# Substitutions in an antibody Fv against a UPF0033 domain-containing protein

The starting design was an antibody Fv positioned across helices and adjoining loops of its target, a UPF0033 domain-containing protein. All structures and outcomes described here were computed predictions, not experimental measurements.

Target: MTSDQMLDVTGLACPMPIIRTKKKMNDLAEGQVLEIHATDKGAKADLAAWAKSSGHELITQTEEGHVLKFWVRKGS

Starting design: VH: EVQLVQSGAEVKKPGASVKVSCKASGYTFSKHITHWVRQAPGQGLEWIGYIYPGAGETTYRRKFQGRVTMTADTSTSTVYMELSSLRSEDTAVYYCARLEFDLASDTLRMYWGQGTLVTVSS VL: DVQVTQSPSSLSASVGDRVTITCRSSQSLDDDYDQPSSSWYLHKPGKAPQLLIYEDDERASGVPDRFSGSGSGTDFTLTISSLQPEDFATYYCQQERKGVYTFGQGTKVEIK

A model of the two together, with the target as the first chain:
């Protein structure tokens, strides 16, 4: 999956992945994709809820070893 | 609204241990990190460490490593901080604090306990 | 461990004044890619501390917009654009590096 920017939040616990993702989204334009790497297993539910609440789209996610990867498209 | 209630004041002798509790109530993201901070008389704030209750992961400031243990009981929404081998310089007000992300306002809130005075005297 | 130094240690100002407090951290020799983040707290006697700013420049929930944060690297600033009577307090910066948090020494702000 291609992305416009990447954010590494591995090693961080809730709510820090959401906080850092929210701030990083300010660097993207509408329609661009942020790739996010996390190790907190709760990050999937938290990021999905946050993206929906914020008008973004969680496109897909994968898990490679203990690292979770998320692709979120910036909405309006 | 999240409310943090700490256990009551303690008086201890040097060399003893103290265990302070911090019980959370309210709604929002469960298993958020909880910080412990203290303030000794006439001093500034000092960070002790944090615990992530969901995974039981802890991080402690180096000076407390080996003397502090933080634990959580998620069934009661309670976090504990135990400090051993107490010294007179450990006399302080101890606070727990919990970070929660508020989806409605899209901002961070920090909730604090009322503080627990621990007095270490011979 | 990181050392965090605030300045000034105290100040007096009038209601309506613009107040600026600075926070500087030492750099560790092995922190090539670590980017510290800063937070700012307000603390009044007999009360728990209150978070004002997190992640350098984000305002915490319910914090008035007269409080703002700025800076990067090792130098961070809290600004109060128009000091109010309720802003009499001691202010602390806090820096995070690699999951370890360090408070500055504090800055006491007195309303003149």
């Amino acid at each position: 999956m291609t992305s416009d920017q990447m954010l590494d939040v591995t090693g961080l616990a809730c709510p820090m992945p959401i906080i850092r993702t929210k701030k990083k989204m300010n660097d993207l334009a509408e329609g661009q994709v942020l790739e996010i790497h996390a190790t907190d297993k709760g990050a999937k539910a938290d990021l999905a809820a946050w993206a929906k609440s914020s008008g973004h789209e969680l496109i897909t996610q994968t898990e490679e070893g203990h690292v979770l990867k998320f692709w979120v498209r910036k909405g309006s | 609204e999240v409310q943090l209630v700490q256990s009551g004041a303690e008086v201890k002798k040097p060399g003893a241990s103290v265990k302070v509790s911090c019980k959370a109530s309210g709604y929002t993201f469960s298993k958020h990190i909880t910080h412990w901070v203290r303030q000794a008389p006439g001093q500034g704030l000092e960070w002790i460490g944090y615990i992530y209750p969901g995974a039981g992961e802890t991080t402690y400031r180096r000076k407390f490593q080996g003397r502090v243990t933080m634990t959580a009981d998620t069934s009661t929404s309670t976090v504990y901080m135990e400090l051993s081998s107490l010294r007179s310089e450990d006399t302080a007000v101890y606070y727990c604090a919990r970070l929660e992300f508020d989806l409605a306002s899209d901002t961070l809130r920090m909730y604090w306990g009322q503080g627990t005075l621990v007095t270490v005297s011979s | 461990d990181v050392q965090v130094t605030q300045s000034p240690s105290s100040l007096s100002a009038s209601v309506g004044d613009r107040v600026t407090i600075t926070c500087r951290s030492s750099q560790s020799l092995d922190d090539d890619y670590d980017q510290p983040s800063s937070s700012w707290y307000l603390h009044k006697p007999g009360k728990a501390p209150q978070l004002l700013i997190y992640e350098d420049d984000e305002r915490a929930s319910g914090v008035p917009d007269r409080f703002s944060g700025s800076g990067s690297g090792t130098d961070f600033t809290l600004t109060i654009s128009s000091l109010q009577p309720e802003d009499f307090a001691t202010y602390y910066c806090q820096q995070e590096r690699k999951g370890v948090y360090t408070f500055g020494q504090g800055t006491k702000v007195e309303i003149k």

Numbering is sequential along each chain. Binder residues carry a VH or VL prefix, and all others belong to the target.

VH Ile33 and VH Tyr52 lay against the target loop at Ala13 and Cys14, while VH Phe101 and VH Leu103 covered a hydrophobic patch formed by Ile18, Ile19 and Trp50. Nearby, acidic VL side chains formed salt bridges with Arg20, Lys22 and Lys23.

## Round 1: VH Y50W and VH L103W

With VH Y50W and VH L103W, the Fv was predicted to bind about as well as before. VH Trp103 added Ala49 to the leucine's contact with target Trp50, while neither aromatic residue at VH 50 made steady contact. The starting design was retained.

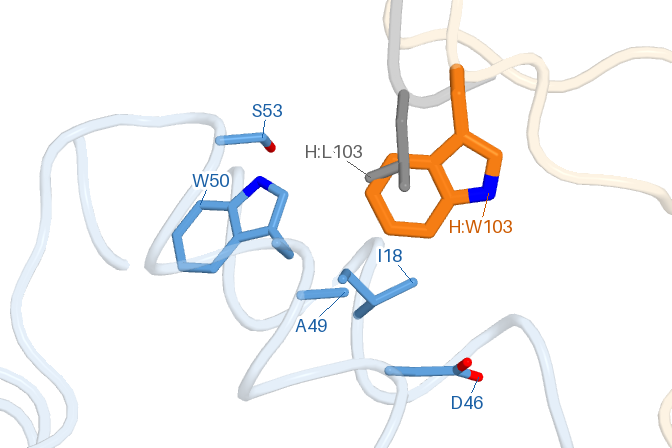
VH L103W is shown with target Ile18, Asp46, Ala49, Trp50 and Ser53, with the old side chain gray, the new one orange and target residues blue. Each close-up shows one of several predicted models, with close polar atoms joined by dashes; the text follows the consensus of the predictions, so the two can differ.

## Round 2: VH I33T, VH Y50W and VH L103W

Against the starting design, VH I33T, VH Y50W and VH L103W improved predicted binding. VH Thr33 kept the isoleucine's contact with Ala13 and still hydrogen-bonded to the Cys14 backbone. VH Trp50 now reached Ala13, and VH Trp103 lay against Ile18 and target Trp50.

Only VH I33T distinguished this variant from round 1, suggesting that a small polar side chain suited the loop backbone, at least alongside both tryptophans. All three substitutions were carried forward.

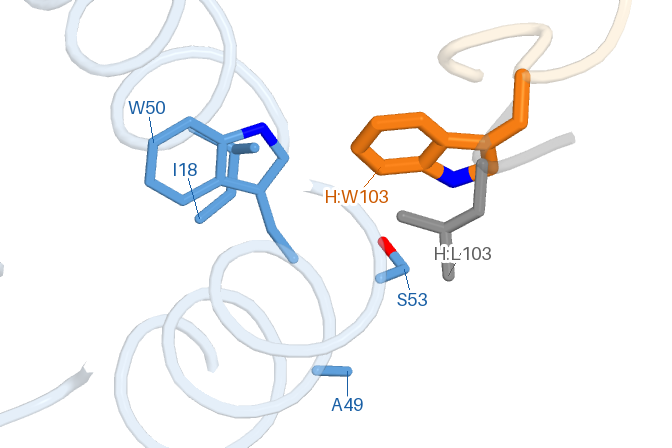
VH L103W is shown with target Ile18, Ala49, Trp50 and Ser53.

## Round 3: VL D57Q and VL G99R

VL D57Q with VL G99R was a loss for predicted binding. VL Arg99 turned the glycine's marginal approach into packing against Gly11 and Leu12 and a hydrogen bond to the Gly11 backbone. However, neutral VL Gln57 gave up the salt bridge to Lys23, and the Fv shifted. Either effect may have outweighed the new contacts, and the pair was dropped.

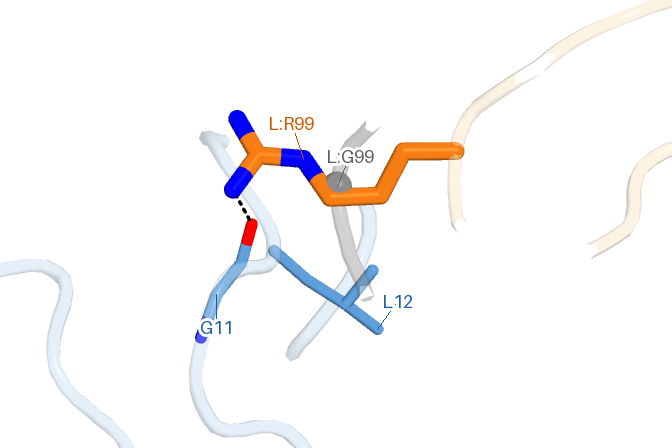
VL G99R is shown with target Gly11 and Leu12.

## Round 4: VL Y33T and VL R97W

The predicted outcome of VL Y33T and VL R97W was weaker engagement of the target. Neither position made steady contact before or after, so direct contacts did not explain the loss. Neither substitution was kept.

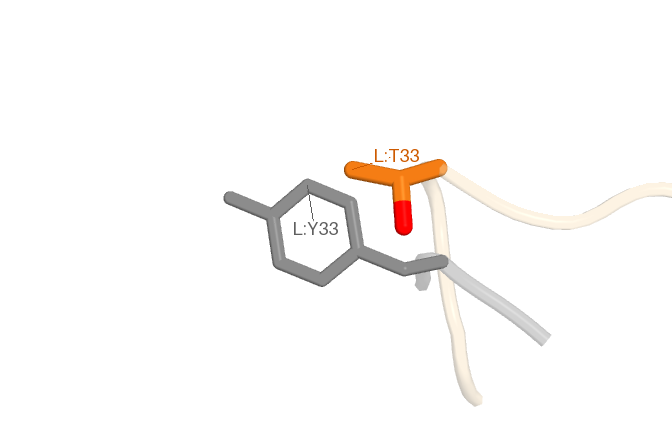
VL Y33T is shown, with no target residue close enough to draw.

## Round 5: VL Y33T and VL E96D

With VL Y33T and VL E96D, the Fv ended up with better predicted binding. VL Thr33 made no steady contact, and the shorter VL Asp96 lost the glutamate's packing against Leu12 and salt bridge to Arg20. The contacts offered no explanation for the gain. Both substitutions entered the best design so far.

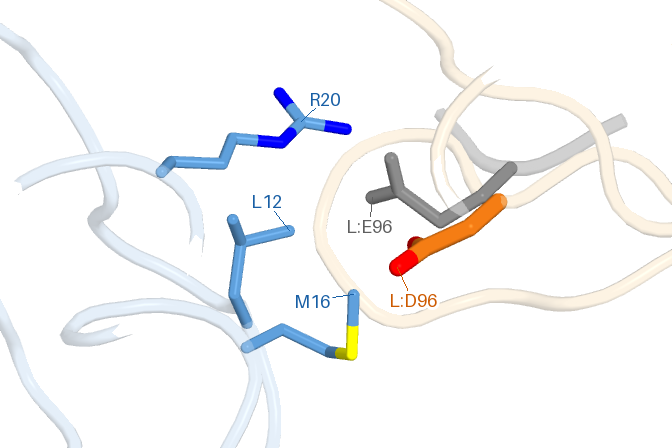
VL E96D is shown with target Leu12, Met16 and Arg20.

## Round 6: VH D106S, VL P36Q and VL E58R

Relative to the best design so far, VH D106S, VL P36Q and VL E58R worsened predicted binding. VH Ser106 replaced a salt bridge to Lys22 with a hydrogen bond, and Lys23 lost its salt bridges from both VL 57 and VL 58. VL Gln36 gained a backbone hydrogen bond to Arg20 as VL Gln35 lost one. Removing negative charge and adding positive charge beside these lysines was a plausible cause, and the set was discarded.

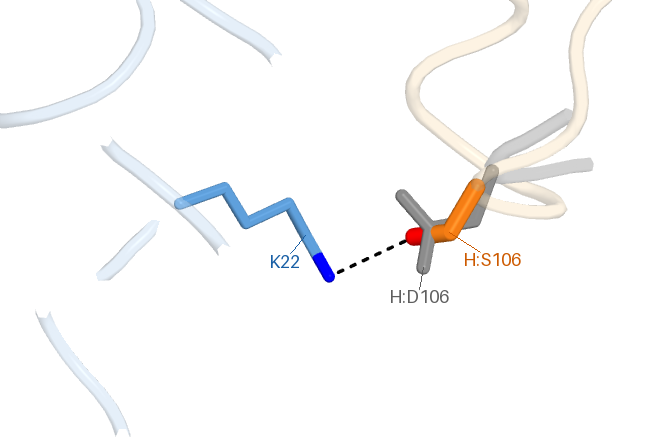
VH D106S is shown with target Lys22.

## Round 7: VH T33S, VH W50Y and VH E57Q

Together, VH T33S, VH W50Y and VH E57Q were a large loss for predicted binding. VH Ser33 lost the hydrogen bond to Cys14, VH Tyr50 still touched Ala13, and VH Gln57 removed a negative charge near Asp40 but only grazed the target. Threonine's methyl group may have helped seat VH 33, although no substitution was isolated. None was kept.

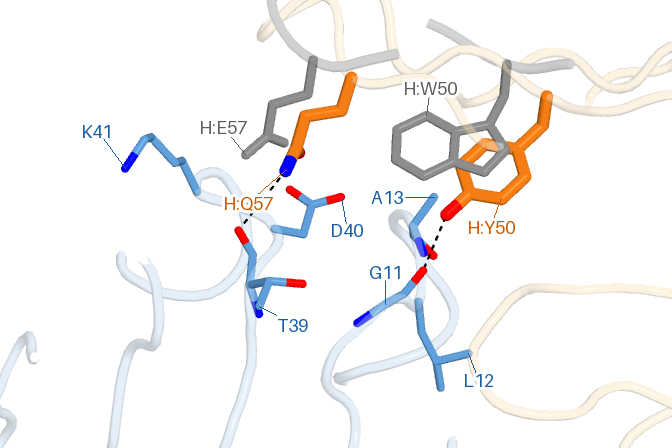
VH E57Q and VH W50Y are shown with target Gly11, Leu12, Ala13, Thr39, Asp40 and Lys41.

## Round 8: VH E57Q and VL Y54F

The outcome of VH E57Q and VL Y54F was an improvement in modelled engagement. VH Glu57 had sat near the like-charged Asp40, whereas the glutamine hydrogen-bonded to the backbones of Thr39 and Lys41 and rested against Lys41. VL Phe54 preserved the tyrosine's contact with Ile19, and VH Trp103 gained contact with Ala49 and a hydrogen bond to Ser53.

Exchanging repulsion for hydrogen bonds probably helped, although round 7 suggested that those bonds depended on the surrounding residues. Both substitutions were carried forward.

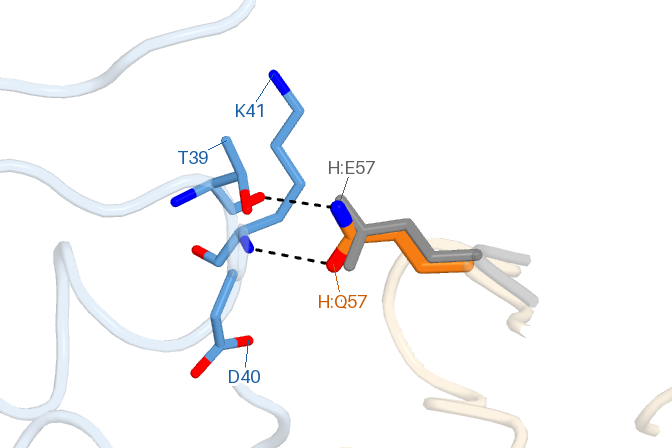
VH E57Q is shown with target Thr39, Asp40 and Lys41.

## Round 9: VH T33A and VH W103L

With VH T33A and VH W103L, the Fv was predicted to bind worse. VH Ala33 bonded to Cys14 backbone to backbone but lacked threonine's hydroxyl. The smaller VH Leu103 kept contact with Ile18 and target Trp50 while losing Lys22, Ala49 and Ser53. Either change could have contributed, and both were dropped.

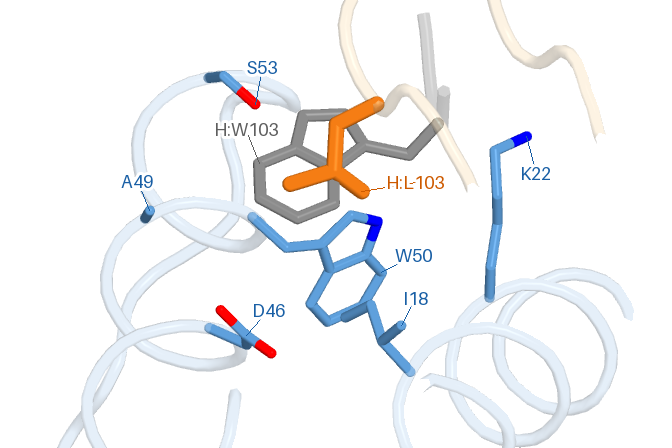
VH W103L is shown with target Ile18, Lys22, Asp46, Ala49, Trp50 and Ser53.

## Round 10: VH W103Y and VL G99V

Compared with the best design so far, VH W103Y with VL G99V gave far worse predicted binding. VH Tyr103 lost the contacts with Ala49 and Ser53. VL Val99 packed against Gly11, which the glycine had only brushed, and VH Thr33 switched its hydrogen bond from Cys14 to Asp40. Added bulk at VL 99 may have disturbed the fit against the loop, consistent with round 3. The pair was rejected.

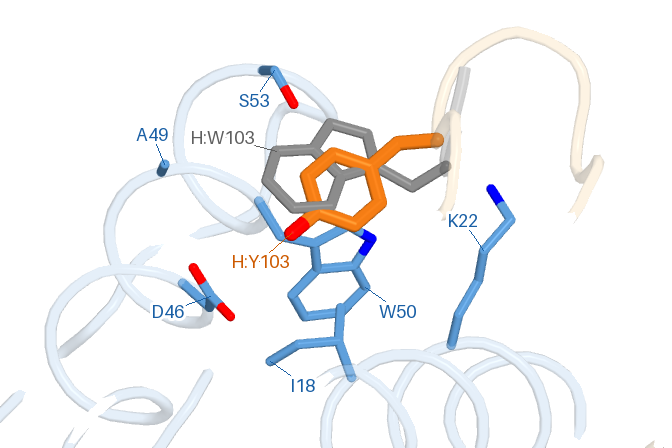
VH W103Y is shown with target Ile18, Lys22, Asp46, Ala49, Trp50 and Ser53.

## Round 11: VH D106N and VL K98R

VH D106N with VL K98R was neutral for predicted binding. VH Asn106 reduced the Lys22 salt bridge to a hydrogen bond. VL Arg98, replacing a scarcely engaged lysine, formed a salt bridge with Asp8 and a hydrogen bond to Thr10. The effects may have cancelled, and the best design so far was unchanged.

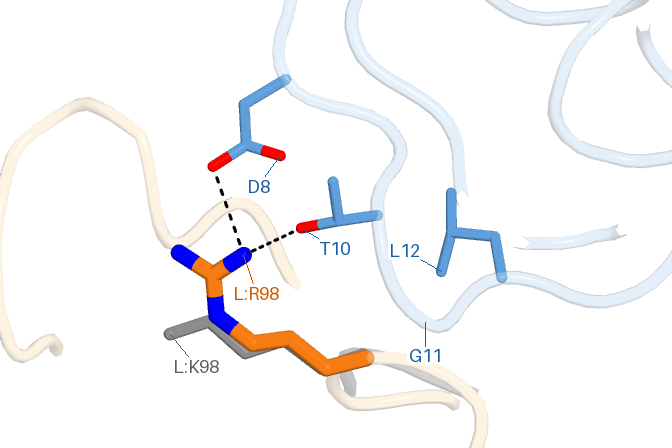
VL K98R is shown with target Asp8, Thr10, Gly11 and Leu12.

## Round 12: VH W103L and VL Y101L

The computed outcome of VH W103L and VL Y101L was essentially no change in engagement. VH Leu103 lost Ala49 and Ser53 but held Ile18 and target Trp50, and its backbone hydrogen-bonded to Lys22. VL 101 went from marginal contact to no steady contact. Leucine thus appeared tolerable at VH 103, pointing toward VH T33A as the likelier liability in round 9. Neither substitution was adopted.

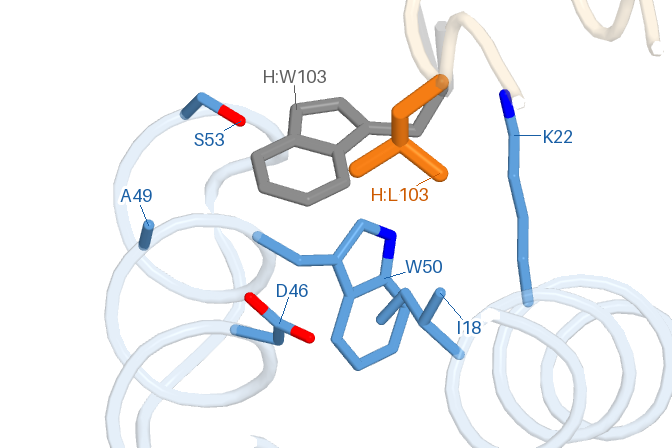
VH W103L is shown with target Ile18, Lys22, Asp46, Ala49, Trp50 and Ser53.

## Round 13: VH T33V, VH Q57E and VH W103L

With VH T33V, VH Q57E and VH W103L, predicted binding ended up worse. VH Val33, shaped like threonine but lacking its hydroxyl, touched Ala13 and Cys14 without the hydrogen bond. VH Glu57 traded the glutamine's hydrogen bonds for a like charge near Asp40. Since VH Leu103 behaved as in round 12, the other two changes were the likelier causes. The set was dropped.

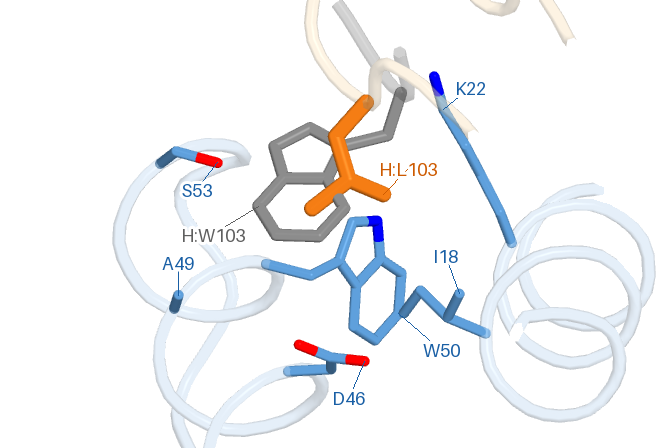
VH W103L is shown with target Ile18, Lys22, Asp46, Ala49, Trp50 and Ser53.

## Round 14: VL P36N and VL D57H

Against the best design so far, VL P36N with VL D57H gave about equivalent predicted binding. VL Asn36 made a backbone hydrogen bond to Arg20 that proline had not, while VL Gln35 and VL Ser37 lost their bonds to it. VL His57 lost the Lys23 salt bridge, and VH Thr33 again switched from Cys14 to Asp40, so neither original interaction appeared indispensable. The pair was not adopted.

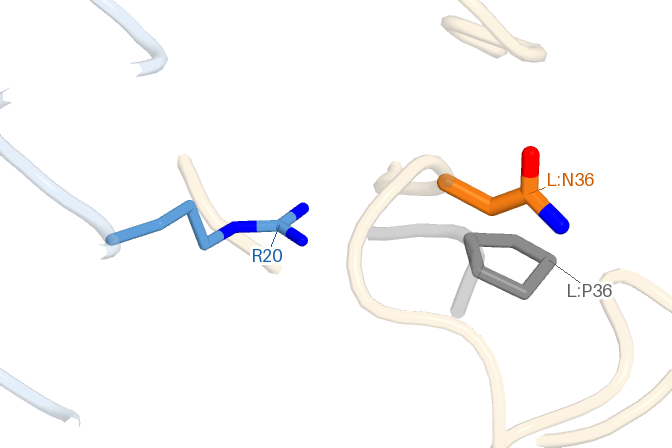
VL P36N is shown with target Arg20.

## Round 15: VH T33F, VL T33N and VL E55I

Combined, VH T33F, VL T33N and VL E55I were a large loss for predicted binding. Bulky VH Phe33 touched Ala13 but lost the Cys14 hydrogen bond, and neighbouring VH contacts with Thr39, Lys41 and Gly42 thinned. VL Ile55 stayed against Met16 and Ile19 but lost the Arg20 salt bridge, while VL 33 still made no steady contact. Crowding and lost charge pairing were both plausible causes, and none of the three was kept.

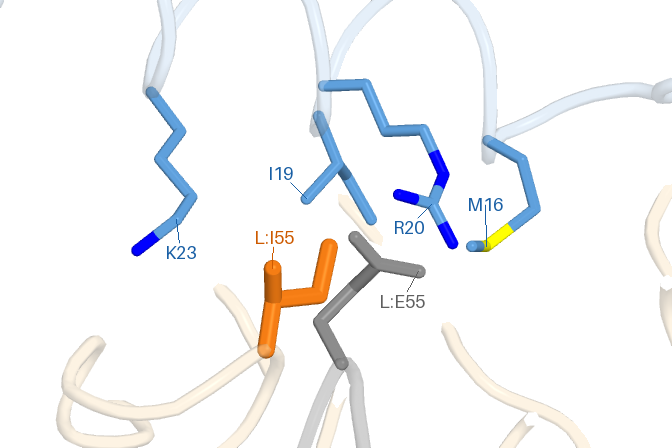
VL E55I is shown with target Met16, Ile19, Arg20 and Lys23.

## The final design and the target's preferences

The best design overall came from round 8 and was predicted to bind far better than the start, with a confidently modelled interface. It carried I33T, Y50W, E57Q and L103W in VH, and Y33T, Y54F and E96D in VL.

Final design: VH: EVQLVQSGAEVKKPGASVKVSCKASGYTFSKHTTHWVRQAPGQGLEWIGWIYPGAGQTTYRRKFQGRVTMTADTSTSTVYMELSSLRSEDTAVYYCARLEFDWASDTLRMYWGQGTLVTVSS VL: DVQVTQSPSSLSASVGDRVTITCRSSQSLDDDTDQPSSSWYLHKPGKAPQLLIFEDDERASGVPDRFSGSGSGTDFTLTISSLQPEDFATYYCQQDRKGVYTFGQGTKVEIK

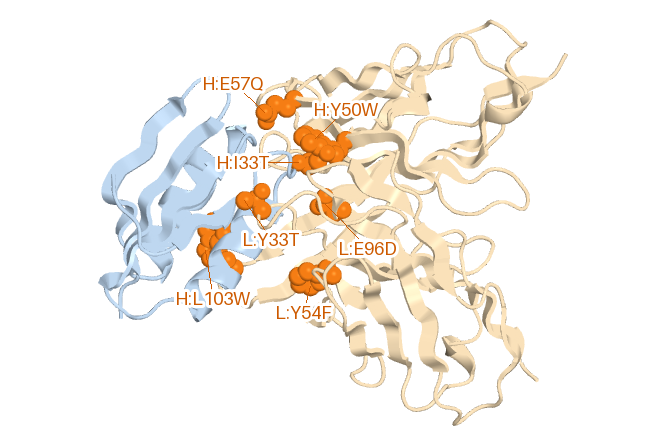
The final complex is shown with the target pale blue, the binder pale orange and side chains that differ from the start as orange spheres.

At the target's loops, the predictions favored threonine at VH 33 beside the Cys14 backbone, aromatic residues at VH 50 and VH 52, and neutral glutamine at VH 57 near Asp40. On the helices, they favored hydrophobic cover from VH Phe101, VL Phe54 and VH Trp103, where leucine was tolerated in one combination. Arg20, Lys22 and Lys23 were matched by acidic partners, notably VL Glu55 and VH Asp106, although some individual salt bridges were dispensable.

The predictions disfavored variants that replaced VH Thr33, restored negative charge beside Asp40, enlarged VL Gly99 or removed several acids facing the lysines. Because those substitutions always came with others, each preference remained an inference.